The target is a YcaO domain-containing protein from Thermomonosporaceae.

Target sequence: MRHLDLLAVALKARGWRYVRLYGSGEFAVPVPLLWVYASGVTDDAGALVSVLATSGGAWGYHDARWGRYGFLAPCGDAKAAAERVDRFLKQRLFPGTW

Starting nanobody, numbered sequentially along the chain: EVQLVESGGGLVQPGGSLTLSCAASGFTFILPLMAWYRQAPGKKRELVAGILIPGVTVYMDSVKGRFTISRDNAKNSVYLQMNSLRAEDTAVYYCATSEKDGVNPLRESDYSLWGQGTLVTVSS

In silico complex, binder last:
Amino acid sequence: MRHLDLLAVALKARGWRYVRLYGSGEFAVPVPLLWVYASGVTDDAGALVSVLATSGGAWGYHDARWGRYGFLAPCGDAKAAAERVDRFLKQRLFPGTW
Amino acid sequence: EVQLVESGGGLVQPGGSLTLSCAASGFTFILPLMAWYRQAPGKKRELVAGILIPGVTVYMDSVKGRFTISRDNAKNSVYLQMNSLRAEDTAVYYCATSEKDGVNPLRESDYSLWGQGTLVTVSS
């Protein structure tokens, strides 16, 4: 959750929008998720980001659709992670326009 | 100019089924989050189910396996299929969404737009 909050703030600074999907009690979500998207985009255009442990015992931001195979960036430097996620999103959403 | 309109409520016997619909109009984009809340007489309004654009869903525990939320992005519509209905499901059901940034589906105060509600009564 804190890792996702830090990433969300850094991505918002780059012009992305987001929805936070985590909770407790009655709505137990198995894994906290952050949905990052561009305003006005249709379909599932965006990134669904989770935080998972890496093989080295650290935490990493992952594309939740791919689980452990979806590694995007290490946690710990949300600004650097946001740069990597920003590039990932732009290449996926706007190929050939960069 | 923007609005949510619920439909599909009614009287049904225990064990029965209903499908609720919510049409969103006045938006020029696909809404990233849509949800169903319900309020029984004398109780606080509670989240029933929510759905994001990529099809990620959340459900309150008491409705898991019985209710299914779905959406039609082309129509900006959301649906709630309610099966195996029980008396405790009796409530006014509201469709909700938010244009706010950083919305948490689990936090009622994050939703900025609400429908008028549709009554579901489960009674023998």

All structures and outcomes here are computed predictions, and none has been confirmed by experiment.

The first design mutates aspartate 110 to serine in CDR3, and its predicted affinity comes out behind that of the starting nanobody. Asp110 only grazes the target's Arg20, and the serine variant cannot be placed reliably on the target. A negative charge near that arginine may help even without close contact. The starting sequence remains the current lead.

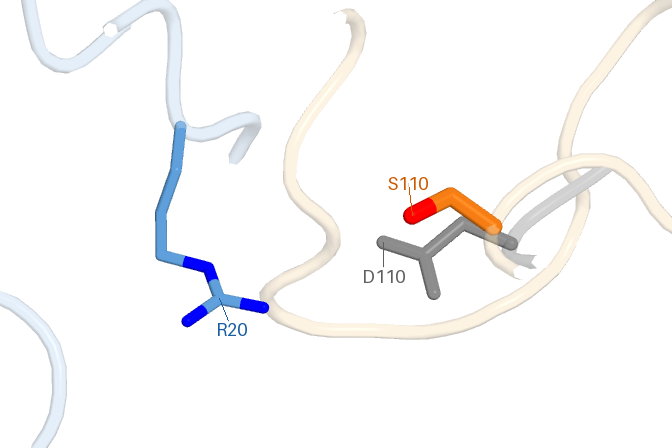
Aspartate 110 to serine, overlaid on the earlier pose near target Arg20, with the old side chain gray, the new one orange and target residues blue. Dashes in these pictures mark polar contacts in a single prediction; only those that persist from model to model count as bonds in the text.

Mutating leucine 106 to valine, also in CDR3, presumably leaves binding on par with the current lead. Both side chains rest against the target's Phe27, although the binder's framework residues Leu47 and Met60 lose contact with that ring. A shorter hydrophobic residue seems tolerated, but it is not carried forward.

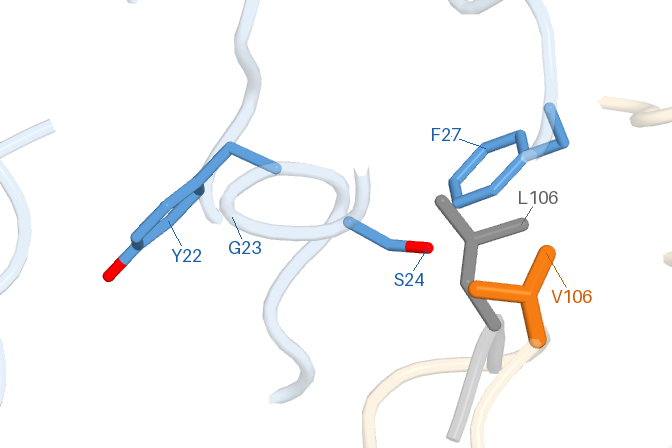
Leucine 106 to valine, with target Tyr22, Gly23, Ser24 and Phe27.

With aspartate 101 to asparagine in CDR3, predicted binding goes up sharply. Asparagine gives up a salt bridge to the target's Lys12 but still lies against Arg17 and Tyr18 and hydrogen bonds to the Tyr18 backbone. Elsewhere, the backbones of binder Ile30 and Lys100 gain hydrogen bonds to target Val41 and Arg17, respectively, and binder Ile53 meets target Asp44. A neutral amide costs less to pull out of water than a carboxylate, which could outweigh the lost salt bridge. This design becomes the current lead.

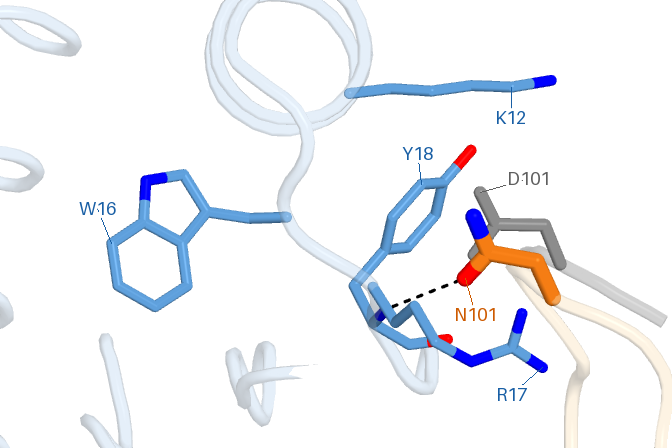
Aspartate 101 to asparagine, beside target Lys12, Trp16, Arg17 and Tyr18.

Changing valine 103 to alanine leaves the nanobody an equally good binder in the prediction. This CDR3 residue loses its side-chain contact with the target's Val19 but keeps a backbone-to-backbone hydrogen bond with Arg20, which suggests that the main chain does the useful work. The current lead keeps valine.

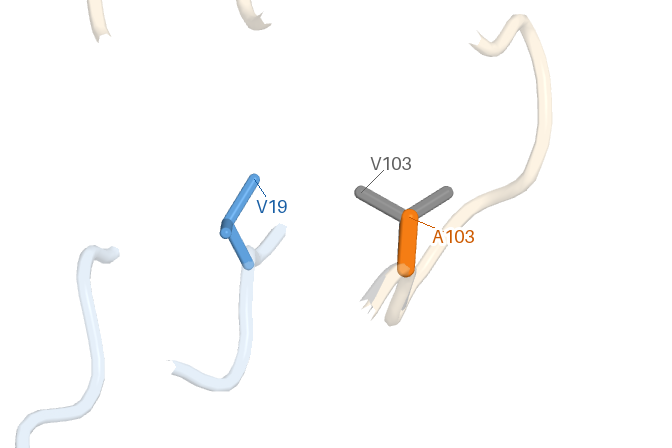
Valine 103 to alanine, next to target Val19.

The next design pairs proline 54 to tryptophan in CDR2 with valine 103 to glutamate. Bottom line: much poorer predicted binding. In the current lead, Pro54 touches the target's Trp35 and Val103 its Val19, whereas the variant has no dependable pose. Tryptophan might crowd the site, or glutamate might put charge against a hydrophobic surface. The two effects cannot be separated, and both mutations are dropped.

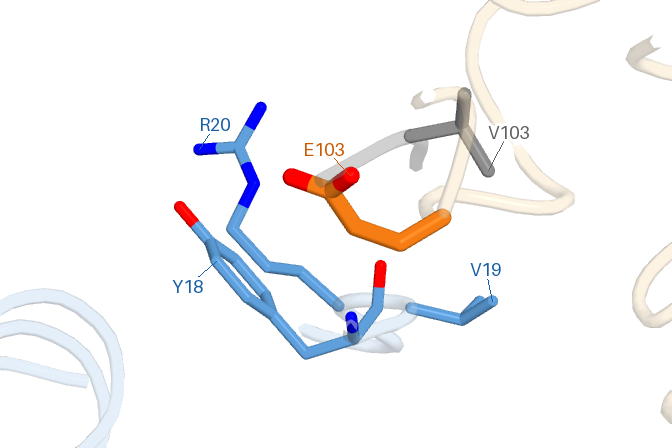
Valine 103 to glutamate, overlaid on the earlier pose with target Tyr18, Val19 and Arg20.

For glycine 102 to glutamine together with leucine 106 to asparagine, the computed affinity comes out far behind the current lead's. The backbone of Gly102 hydrogen bonds to target Tyr18 and Arg20, and Leu106 covers target Leu21 and Phe27. How the variant would sit is unclear. A side chain at 102 could disturb the close backbone pairing, and a polar amide may suit the hydrophobic patch poorly, but neither can be singled out. Neither is kept.

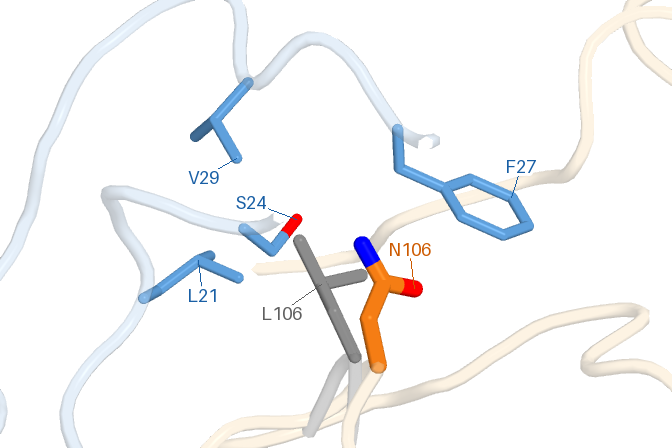
Leucine 106 to asparagine, overlaid on the earlier pose with target Leu21, Ser24, Phe27 and Val29.

In CDR2, isoleucine 53 to arginine is expected to make the binder superior to the current lead. Isoleucine lies against the target's Trp35 and Asp44. Arginine holds on to Trp35 and adds a hydrogen bond to the target's Val41 backbone. Binder Pro32 and Leu52 also reach Trp35, while binder Phe29 and Ile30 let go of target Gly40 and Val41. Arginine plausibly fits because its long stem can lie on the ring while its tip donates a hydrogen bond in an acidic loop. This is now the current lead.

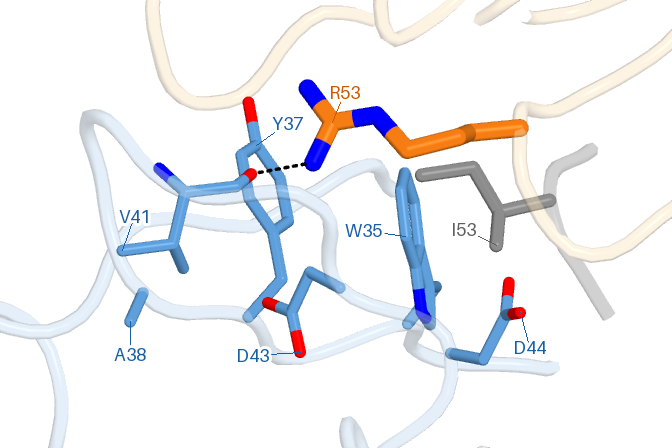
Isoleucine 53 to arginine, among target Trp35, Tyr37, Val41, Asp43 and Asp44.

When the same position goes from arginine 53 to tyrosine, modelled binding goes down. Tyrosine contacts the target's Trp35, Asp43 and Asp44, but the hydrogen bond to Val41 is gone, as is the positive charge. Aromatic bulk apparently cannot replace them, so arginine stays.

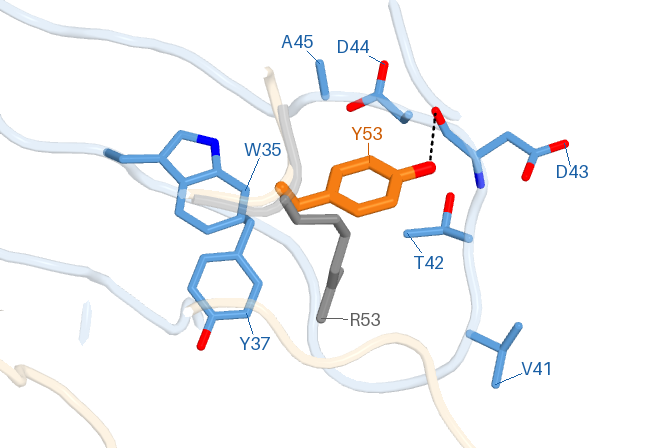
Arginine 53 to tyrosine, among target Trp35, Tyr37, Val41, Asp43 and Asp44.

Combining valine 103 to alanine with leucine 106 to glycine leaves the nanobody a stronger predicted binder. Ala103 keeps the backbone bond to target Arg20. Gly106 only skims target Ser24, Glu26 and Phe27, where leucine leaned on Leu21, Phe27 and Val29. Other binder residues gain contacts: Leu47 with target Glu26, Leu52 with Leu21 and Asn104 with Phe27, although binder Val58 loses Leu21. Alanine alone was neutral in an earlier background, so glycine may be letting its neighbors settle closer, but it is not tested alone. Both mutations enter the current lead.

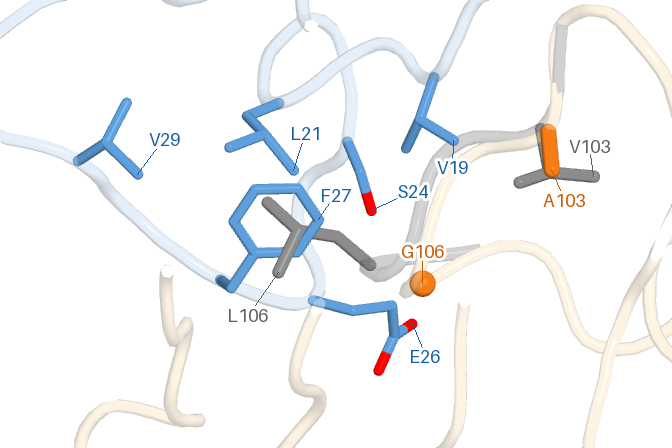
Valine 103 to alanine and leucine 106 to glycine, with target Val19, Leu21, Ser24, Glu26, Phe27 and Val29.

Bottom line on proline 105 to tyrosine in CDR3: poorer computed binding. Proline nestles against the target's Val19, Leu21 and Phe27. Tyrosine trades Val19 for Val29 and adds hydrogen bonds to the backbones of target Arg20 and Phe27, but binder Leu47, Asn101 and Asn104 each lose a contact. Proline's rigid ring probably maintains a loop shape worth more than the extra bonds, and it is retained.

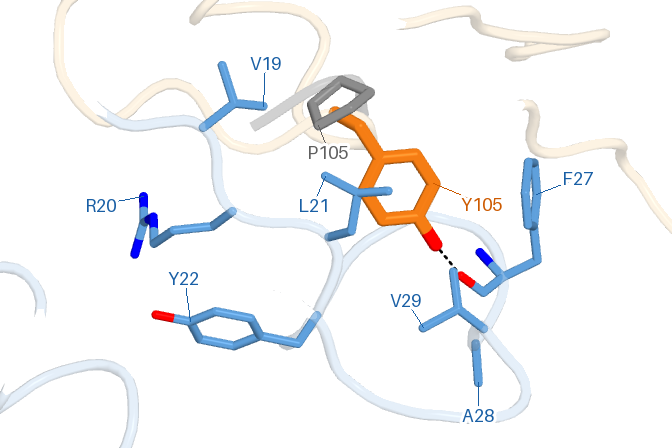
Proline 105 to tyrosine, with target Val19, Arg20, Leu21, Phe27 and Val29.

With valine 58 to lysine in CDR2, the predicted affinity comes out far behind that of the current lead. Either residue touches the target's Phe27, but with lysine, binder Leu47 loses target Glu26 and binder Asn104 loses Phe27. The likely cost is a long, charged side chain at a hydrophobic patch. Valine stays.

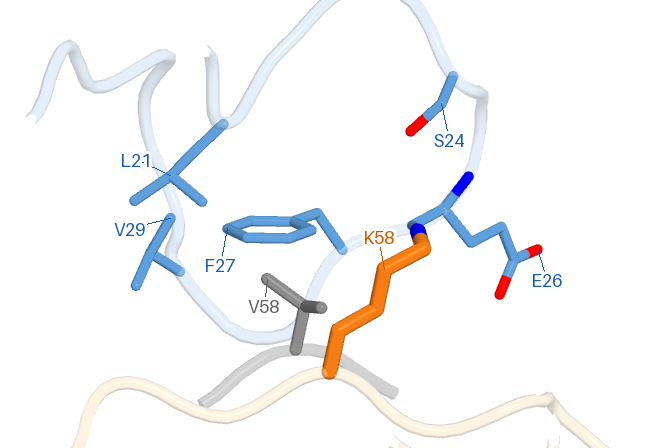
Valine 58 to lysine, near target Leu21, Ser24, Glu26, Phe27 and Val29.

Shortening glutamate 99 to aspartate in CDR3 is expected to put binding on par with the current lead. Both residues hydrogen bond to the target's Arg17 through their own backbone, which would explain why side-chain length matters little. The mutation is not adopted.

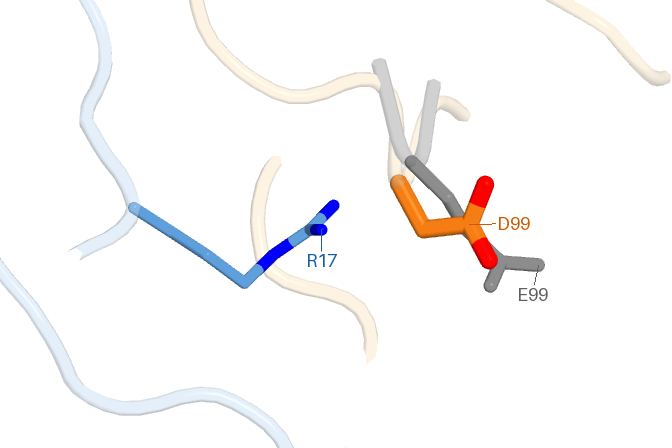
Glutamate 99 to aspartate, beside target Arg17.

With glycine 106 to threonine plus arginine 107 to histidine, predicted binding goes down. Threonine sits on the target's Phe27, and histidine removes a positive charge from beside the target's Arg20 while hardly touching it. However, binder Val58 and Asn104 lose Phe27 and binder Leu47 loses target Glu26, even as binder Val56 and Met60 pick up target Leu21 and Phe27. That rearrangement may cost more than any relief from repulsion, though neither mutation can be blamed alone. The current lead is unchanged.

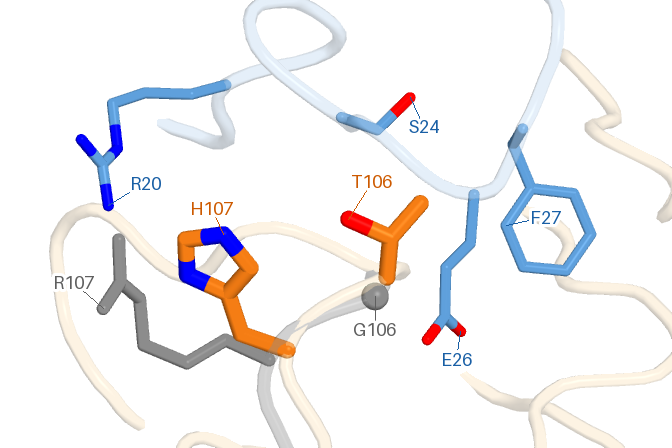
Glycine 106 to threonine and arginine 107 to histidine, with target Arg20, Ser24, Glu26 and Phe27.

Mutating lysine 100 to tyrosine in CDR3 leaves an equally good binder, as modelled. Both residues merely brush the target's Arg17 and Tyr18, so this side chain seems peripheral. The current lead keeps lysine.

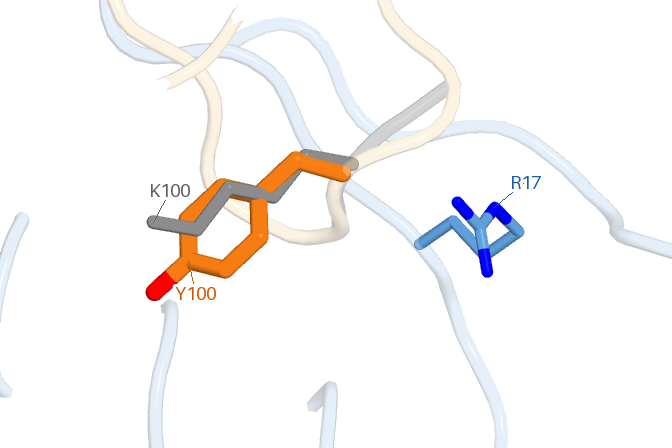
Lysine 100 to tyrosine, next to target Arg17.

Another design combines proline 32 to arginine in CDR1 with lysine 100 to tyrosine. The upshot is much poorer predicted binding. Pro32 normally rests on the target's Trp35 and Tyr37, and the variant finds no convincing position on the target. Since the tyrosine mutation alone is neutral in this same background, arginine is the likely cause, perhaps being too long and polar for that aromatic surface. The pair is set aside.

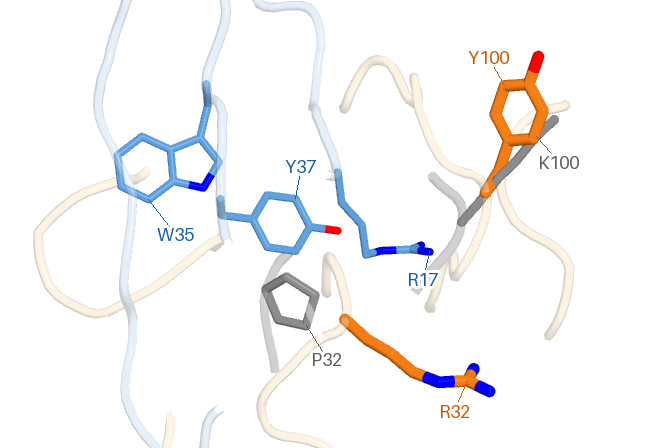
Proline 32 to arginine and lysine 100 to tyrosine, with target Arg17, Trp35 and Tyr37.

For proline 32 to isoleucine, the modelled affinity comes out behind the current lead's. Isoleucine keeps the target's Tyr37 but loses Trp35. Binder Arg53 also comes off Trp35, and binder Asn101 no longer lies against target Tyr18. Hydrophobicity alone appears insufficient without proline's compact shape, so proline stays.

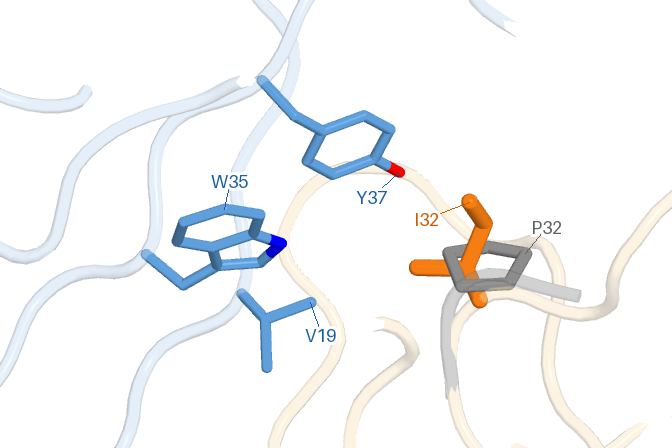
Proline 32 to isoleucine, with target Val19, Trp35 and Tyr37.

The best design of the series carries isoleucine 53 to arginine, aspartate 101 to asparagine, valine 103 to alanine and leucine 106 to glycine. It is predicted to bind far better than the starting nanobody, with moderate confidence in the modelled interface.

Final sequence: EVQLVESGGGLVQPGGSLTLSCAASGFTFILPLMAWYRQAPGKKRELVAGILRPGVTVYMDSVKGRFTISRDNAKNSVYLQMNSLRAEDTAVYYCATSEKNGANPGRESDYSLWGQGTLVTVSS

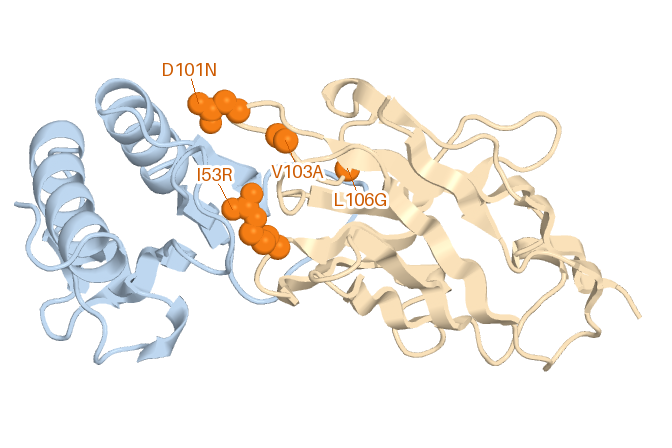
The whole final complex, with the target pale blue, the binder pale orange and the side chains that differ from the start as orange spheres.

Against this target, the predictions favor a CDR3 that hydrogen bonds along the target's strand from Arg17 to Arg20, largely through backbone atoms. The preferred binder has neutral asparagine rather than aspartate at 101, retains glycine at 102 and has alanine or valine at 103. The target's hydrophobic patch of Val19, Leu21 and Phe27 is best served by binder Pro105 and Val58, with glycine at 106 favored alongside Ala103. Around the target's Trp35 and Tyr37, the predictions favor keeping compact prolines at binder positions 32 and 54, with arginine at 53 reaching the target's Val41 backbone. Binder positions 99 and 100 tolerate the mutations tried, while Asp110 is worth keeping.

The predictions argue against lysine at 58, larger replacements for the prolines at 32 and 105, and tyrosine at 53. Tryptophan 54 with glutamate 103, glutamine 102 with asparagine 106, and threonine 106 with histidine 107 are also disfavored, though the evidence covers them only as pairs.